User: The target is a bacterial tRNA-(Ms[2]io[6]A)-hydroxylase: MTSTLLAGLPLICETSSDWAPLALANLDEVLRDHAWCEYKAASAGLGLMARFPEHEFLHRPMVALVQEEMLHFRQVTDLLKNRKVALGPPPVDPYVKKLRGLLCAKGSGIGGLGDLLIVNAFIEARSCERFRVLSRALEVGSEEDVELSGFYQRLADAEARHWESFRDLAMEVCDEKSVLTRIEEAAGIEAELLQSLPVEPRMH

The starting nanobody, numbered sequentially along its chain, is: QLQLVESGGGLVQAGGSMRLSCAASRNIRNFLVGWHRQAPGKQRELVAKIYKDIITYADSVKGRFTISRDNTKNTVYLQMNSLKVEDTAVYYCAALGGPRSDIYWGQGTQVTVSS

Predicted complex (target, then binder):
Amino acid sequence: MTSTLLAGLPLICETSSDWAPLALANLDEVLRDHAWCEYKAASAGLGLMARFPEHEFLHRPMVALVQEEMLHFRQVTDLLKNRKVALGPPPVDPYVKKLRGLLCAKGSGIGGLGDLLIVNAFIEARSCERFRVLSRALEVGSEEDVELSGFYQRLADAEARHWESFRDLAMEVCDEKSVLTRIEEAAGIEAELLQSLPVEPRMH
Amino acid sequence: QLQLVESGGGLVQAGGSMRLSCAASRNIRNFLVGWHRQAPGKQRELVAKIYKDIITYADSVKGRFTISRDNTKNTVYLQMNSLKVEDTAVYYCAALGGPRSDIYWGQGTQVTVSS
């Protein structure tokens, strides 16, 4: 199935039709989780560089990603401040935890760094799709929500670039055929995982 | 594939009451449904929205308007009390939901509040 929401992404399953109404009804909770998702994405980029210092091809792309994710973090925390909503502690993210466990299991996949890069590619791709869903839903809201819709559209464009960047980095450590085959496998795994999770007012 | 039909608009004196209905062509139990309004020369604004038991009102209507739903009739209501001339607008029903999280709009119903 291909729709505008999945265009250019490796995903095969759309977000549940129940998510957007729930998210819009609990927007402040979604914004809080979103802020932490940006922070965690930056932290993942920093972690990849620290764990694999010998892979110099990572350095410039990950520095760029970290800088952009921290800018997004600041923008979302500014939104929370303007709405008088405390950031609060980082929530648990069962999607990311389980996806990482499924794709990085010892002795499976394309191994090591390659699978880590593919996991991050899928996290960025799902974020992109969720931002697209949210951007569209915000058009139904207040004038403030309509302005926020534009913000989420720009973030979706950034996440689309990020998933492609992680995909391309995976091809630095594994041959293209193996990476593309793994992406097809990962898409099925991600789809089953997504369908198994409860619909909650969180970015993922 | 979802049709929304607003009704209940018309002319009312300031201080009066009116109830708008938004009848859906099918089950909207899991849809977010909102009432919006657009006064002449102004941008469309959210008035109230409801998702299951979660309700939100614009500050300008809090305490005067009540949104509710009757899922057995696939209908969402906007009870408008203590009406003011400033409430004069075309009122639209919108629903978000369905398999692709589509947005559906009604055609609107005119509410005119005279002093």
């Amino acid at each position: 199935m291909t729709s505008t929401l999945l265009a250019g992404l490796p995903l095969i399953c759309e977000t549940s039709s129940d998510w957007a109404p729930l998210a819009l009804a609990n927007l402040d909770e979604v914004l809080r989780d979103h802020a932490w998702c940006e922070y965690k994405a930056a932290s993942a980029g920093l972690g990849l560089m620290a764990r694999f210092p010998e892979h110099e091809f990572l350095h410039r792309p990950m520095v760029a990603l970290v800088q952009e994710e921290m800018l997004h973090f600041r923008q979302v925390t500014d939104l929370l401040k303007n709405r008088k909503v405390a950031l609060g502690p980082p929530p648990v993210d069962p999607y990311v935890k389980k996806l990482r466990g499924l794709l990085c299991a010892k002795g499976s996949g394309i191994g090591g760094l390659g699978d880590l890069l593919i996991v991050n590619a899928f996290i960025e791709a799902r974020s992109c799709e969720r931002f697209r869903v949210l951007s569209r839903a915000l058009e139904v809201g207040s004038e403030e929500d309509v302005e926020l819709s534009g913000f989420y559209q720009r973030l979706a464009d950034a996440e689309a670039r990020h998933w492609e960047s992680f995909r391309d980095l995976a091809m630095e450590v594994c041959d293209e055929k193996s990476v593309l085959t793994r992406i097809e496998e990962a898409a099925g795994i991600e789809a089953e995982l997504l369908q198994s999770l409860p619909v909650e007012p969180r970015m993922h | 594939q979802l049709q929304l039909v607003e009704s209940g608009g018309g002319l009312v004196q300031a201080g009066g009451s009116m109830r708008l209905s938004c009848a859906a062509s099918r089950n909207i139990r899991n849809f977010l449904v909102g009432w919006h309004r657009q006064a002449p020369g102004k941008q469309r604004e959210l008035v109230a929205k409801i998702y299951k038991d979660i309700i939100t009102y614009a500050d300008s209507v809090k305490g005067r308007f009540t949104i509710s739903r009757d899922n057995t009739k696939n209908t969402v209501y906007l009870q408008m009390n203590s009406l003011k001339v400033e409430d004069t607008a075309v009122y639209y029903c919108a629903a978000l939901g369905g398999p692709r999280s589509d947005i559906y709009w009604g055609q609107g119903t005119q509410v005119t509040v005279s002093s």

Advisor: All structures and outcomes here are computed by comparing predicted interfaces, not measured.

User: What does L32W+L96Y do to the nanobody?

Advisor: It is predicted to bind much more weakly, so the starting design remains the parent. Binder L32 in CDR1 rests on target P21, L24 and A25, and L96 in CDR3 on target A20, P21 and A137. The variant has no reliable pose. Large rings may crowd these helical surfaces, but neither mutation can be blamed alone.

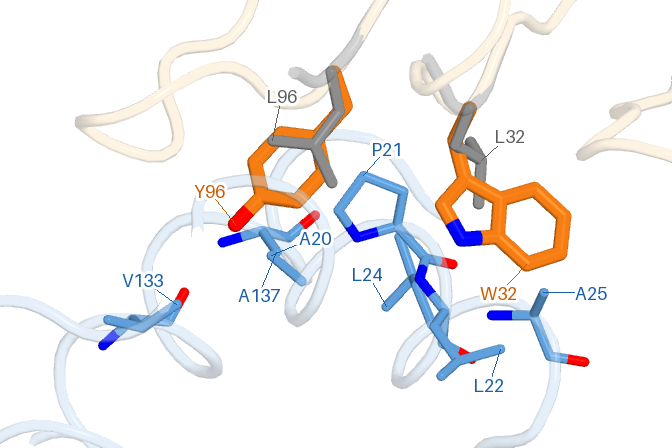
L32W+L96Y laid onto the parent's pose near target P21, L24 and A137, with old side chains gray, new ones orange and target residues blue. In every panel, a dashed line is a polar contact in that particular model; the text counts only contacts that most of the models share.

User: What about L32P?

Advisor: The modelled interface deteriorates sharply, and the nanobody cannot be placed with confidence. Proline probably lacks leucine's reach toward target P21, L24 and A25, and may distort the binder's backbone.

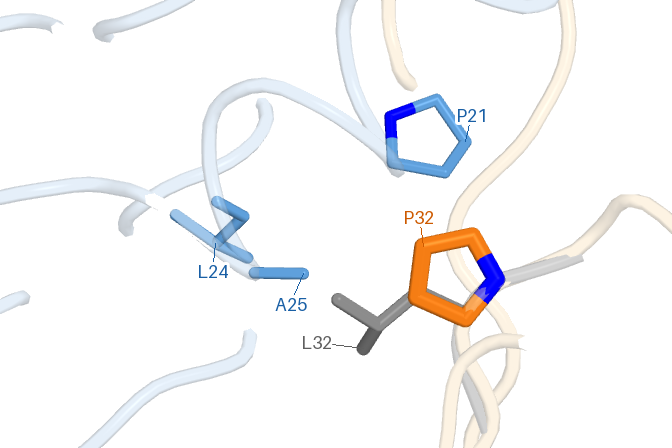
L32P on the parent's pose, beside target P21, L24 and A25.

User: And G98N+S101L?

Advisor: The calculation disfavors it. In the parent's CDR3, G98 grazes target S17, while S101 brushes target S17, A20 and R136. The variant's pose is uncertain, so contacts cannot tell us which larger side chain is responsible.

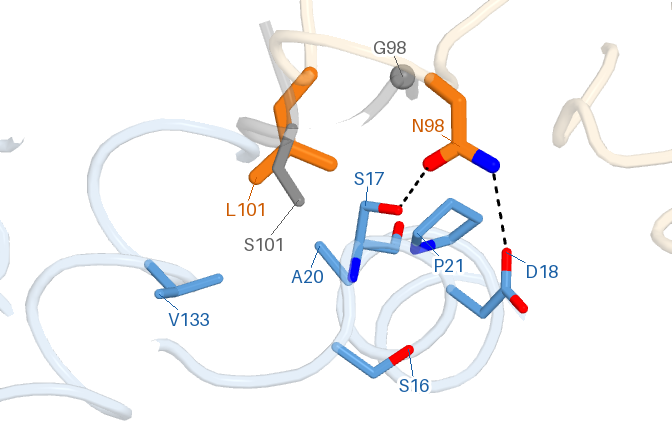
G98N+S101L near target S16, S17, A20 and V133.

User: How does I103Y fare?

Advisor: It is predicted to bind more tightly and becomes the parent. This CDR3 isoleucine lies against target V140; the tyrosine meets target A137 instead, and the pose shifts. Binder Q43 gains packing and a hydrogen bond with target E143, and binder L96 reaches target L24. Meanwhile, framework H36 and L46 let go of target V140 and S142, respectively. The benefit may come from this rearrangement as much as from the ring.

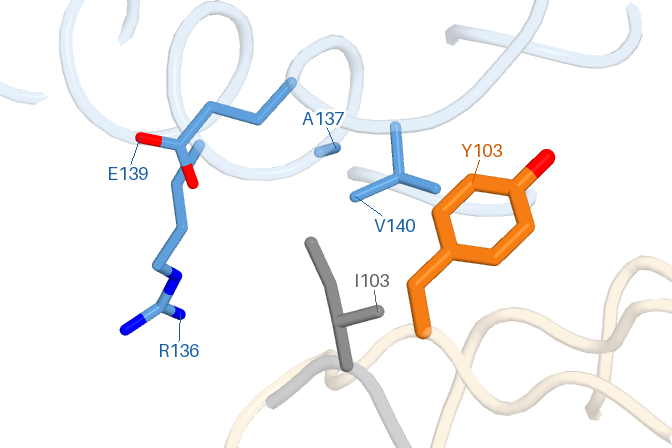
I103Y beside target R136, A137, E139 and V140.

User: What happens with K49I?

Advisor: A much weaker binder is expected. K49 in CDR2 donates a hydrogen bond to the backbone of target L24, which an isoleucine side chain cannot do. Losing that polar group is a plausible cause, though no dependable pose emerges to support it.

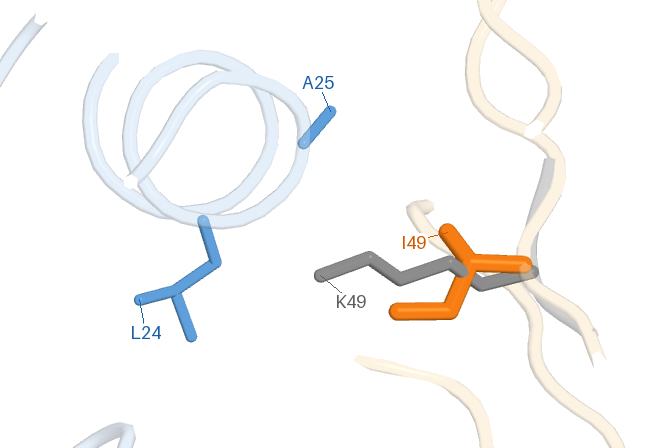
K49I overlaid on the parent's pose near target L24 and A25.

User: And L96D?

Advisor: It is strongly disfavored by the calculation. Binder L96 sits among target A20, P21, L24 and A137, all nonpolar. The variant's placement is unreliable, but burying aspartate there would presumably strip water from a charge without offering it a partner.

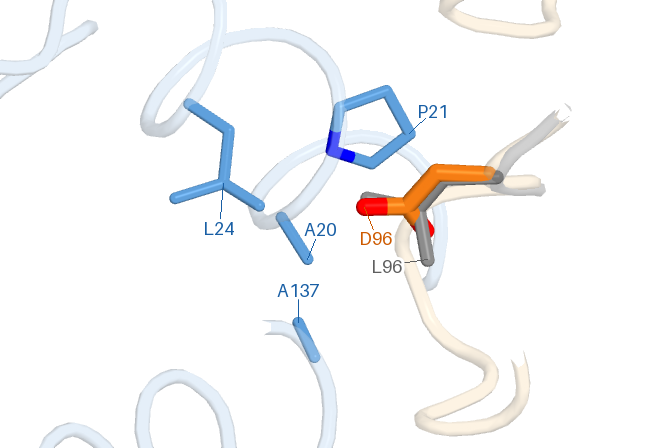
L96D on the parent's pose, among target A20, P21, L24 and A137.

User: What does G98T do?

Advisor: Predicted binding is far weaker, with no trustworthy pose. Binder G98 hardly meets target S17, so lost contacts explain little. Both variants replacing this glycine fall behind, suggesting that the loop needs its small size or backbone freedom.

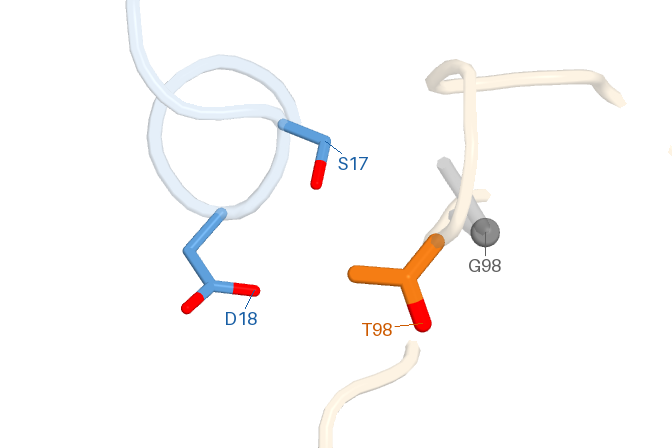
G98T beside target S17 and D18.

User: How about R100G+Y103V?

Advisor: The pair is predicted to bind more weakly. Glycine keeps the backbone hydrogen bond from CDR3 position 100 to target R136, while valine trades target A137 for R136 and V140. Binder H36 and L46 pick up packing on target V140 through S142, but binder Q43 loses target E143, and binder S101 loses its hydrogen bond to the backbone of target S17. Those losses may outweigh the gains.

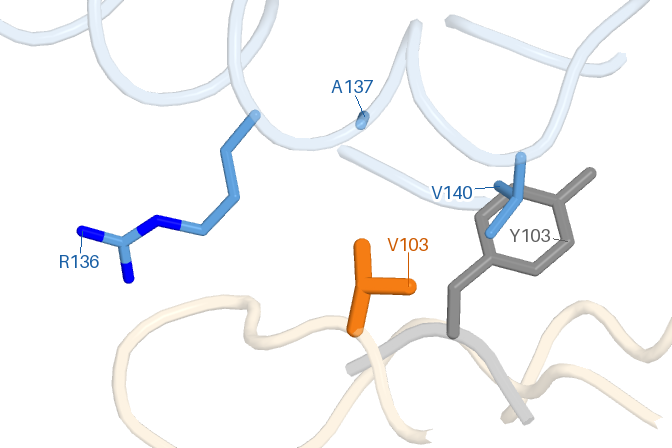
Y103V beside target R136, A137 and V140.

User: And N30D?

Advisor: The modelled interface is essentially unchanged in quality, and the I103Y parent stays. Either residue at this CDR1 position only skims target P21, so the new charge probably remains in water. The hydrogen bond from binder Q43 to target E143 disappears at no evident cost.

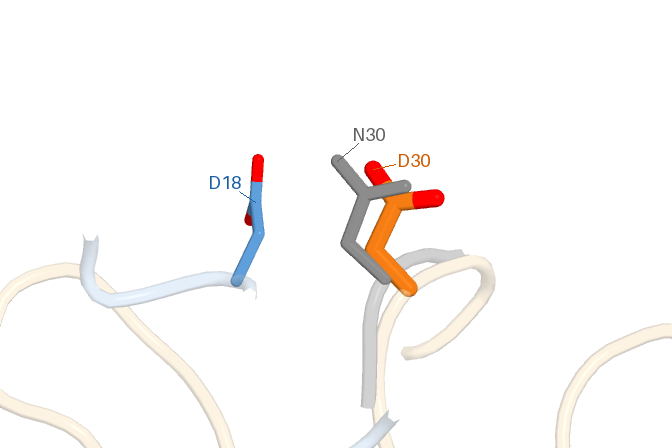
N30D near target D18.

User: What comes of Y51M?

Advisor: It is expected to be a weaker binder. Tyrosine and methionine at this CDR2 position both cover target P21, L22 and A25, so the contacts alone don't explain it. A flat, rigid ring may fit against proline better than a flexible chain does.

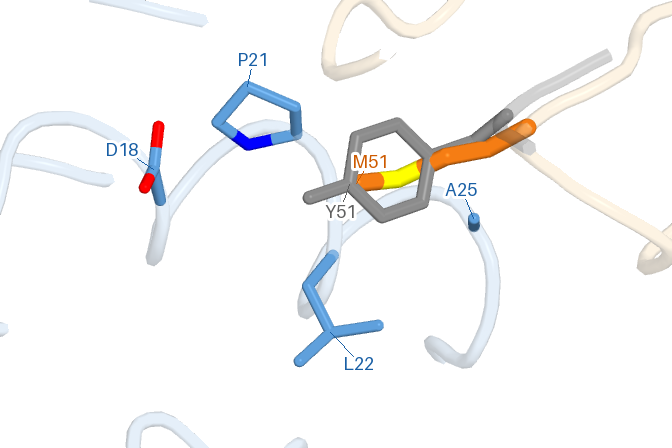
Y51M with target D18, P21, L22 and A25.

User: What about L96F?

Advisor: The modelled interface deteriorates. Phenylalanine keeps leucine's partners, target A20, P21, L24 and A137. Binder Y103 gains a hydrogen bond to the backbone of target A137, but binder S101 loses its bond to target S17, and binder W105 leaves target G141. The extra bulk may nudge its neighbors out of place.

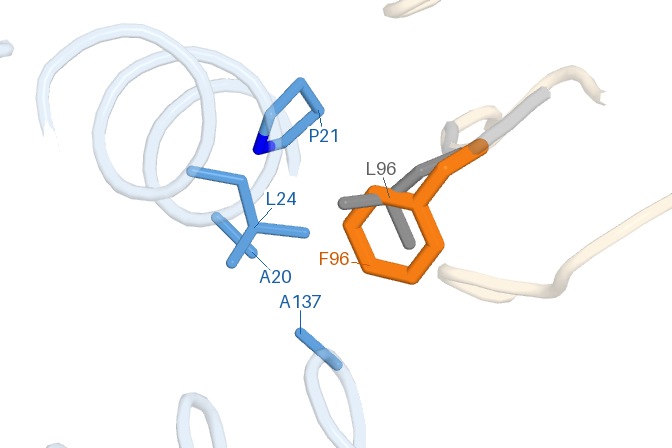
L96F among target A20, P21, L24 and A137.

User: And S101N?

Advisor: The calculation favors it, making I103Y+S101N the parent. Asparagine preserves serine's hydrogen bond to the backbone of target S17 and also packs against that residue. A longer polar side chain seems to suit this target loop, even though binder L96 loses contact with target A20 and P21.

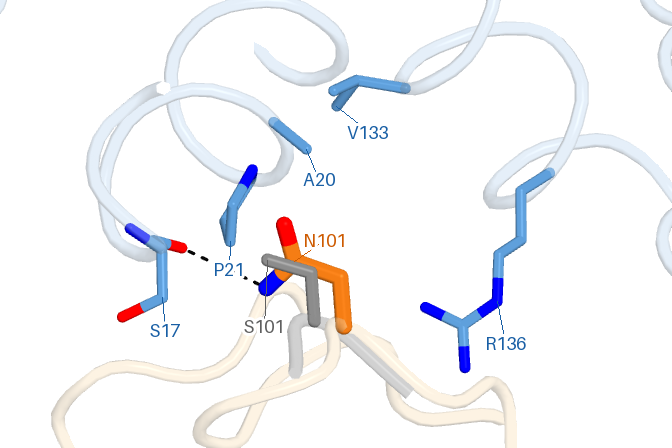
S101N near target S17, A20, V133 and R136.

User: What does R100G+Y103I do?

Advisor: The modelled interface improves, and both mutations are carried forward. Binder R100 hydrogen-bonds through its backbone to target R136, but also brings two positive charges together. Glycine gives up both features, only brushing target L5, E14 and R136. Binder Y103 lies on target V140 in this parent, whereas isoleucine covers both R136 and V140.

Framework H36 and L46 regain target V140 through S142. Binder Q43 leaves target E143, and binder K49 and N101 lose their bonds to the backbones of target L24 and S17. Relief of repulsion may help, but R100G also appears in the disfavored valine variant, so the outcome probably depends on binder positions 101 and 103 too.

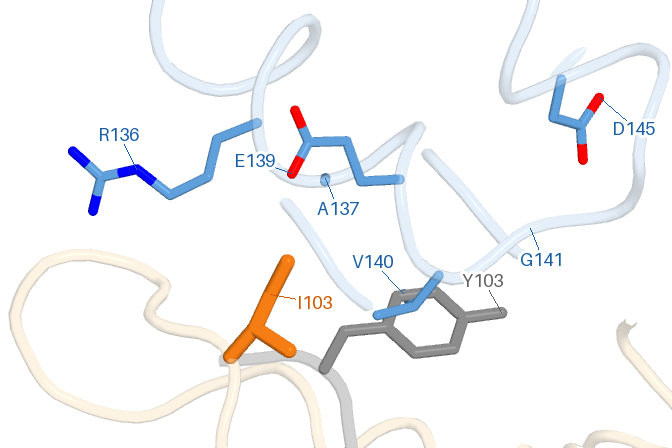
Y103I near target R136, A137, V140 and G141.

User: How does L32V+I54F fare?

Advisor: It is predicted to bind far more weakly and has no convincing pose. In the parent, L32 covers target P21, L24 and A25, and I54 in CDR2 touches target A25. Valine may be too short or phenylalanine too bulky; their effects cannot be separated.

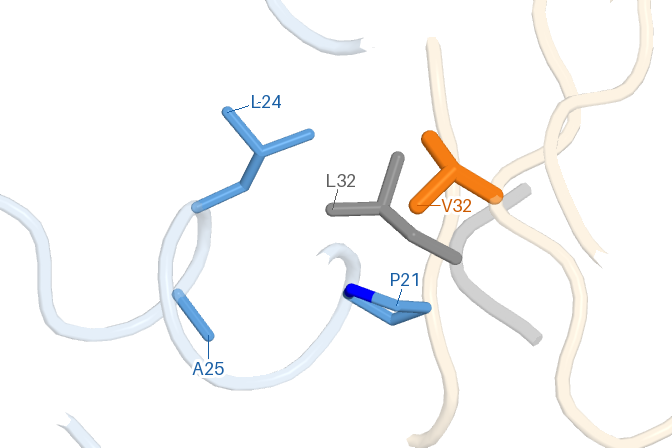
L32V beside target P21, L24 and A25.

User: And N30Y+L96F?

Advisor: A weaker binder is expected, so the parent stays. Binder N30 grazes target D18 and P21, while tyrosine finds no lasting partner. Phenylalanine keeps target A20, P21 and A137 but exchanges L24 and V140 for R136. Binder L32 moves from target L24 and A25 to V140, and binder Y51 loses target L22. As with L96F alone, the ring may unsettle the surrounding fit.

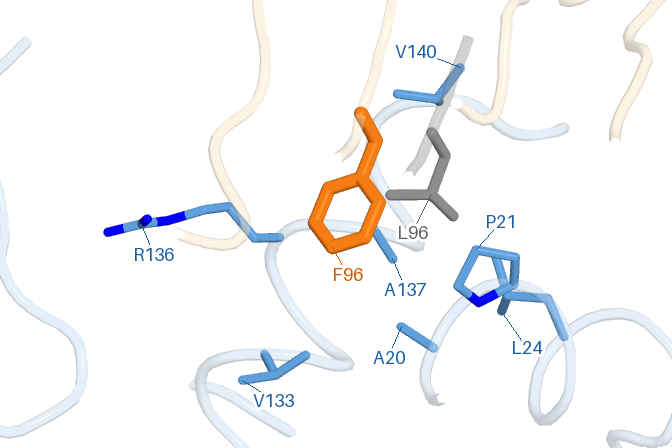
L96F among target A20, P21, L24, R136 and A137.

User: Which design comes out best overall?

Advisor: The one carrying R100G+S101N, with position 103 back to isoleucine. It has a confidently modelled interface and is predicted to bind much more tightly than the start: QLQLVESGGGLVQAGGSMRLSCAASRNIRNFLVGWHRQAPGKQRELVAKIYKDIITYADSVKGRFTISRDNTKNTVYLQMNSLKVEDTAVYYCAALGGPGNDIYWGQGTQVTVSS

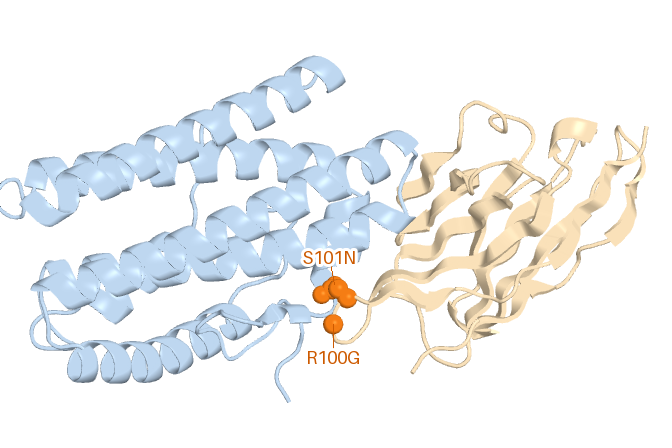
The whole final complex, with the target pale blue, the binder pale orange and side chains that differ from the start as orange spheres.

User: What does this target want from a binder?

Advisor: The predictions favor closely fitted nonpolar side chains on the target's helices. Binder L32, Y51 and I54 cover the patch formed by target P21, L22, L24 and A25, and binder L96 bridges from there to target A137 and V140. Binder I103 rests on target R136 and V140, with framework H36 and L46 alongside on target V140 through S142.

Around this core, they favor polar partners. In the final model, binder K49 forms a salt bridge with target D145, as does the unmutated binder D102 with target R136. Binder N101 hydrogen-bonds to the backbones of target S16 and A20. Glycine suits binder position 98, and also 100 when accompanied by N101 and I103.

They argue against a negative charge or aromatic ring at binder position 96, isoleucine at 49, methionine at 51 and proline at 32, where tryptophan and valine also fare poorly within double mutants.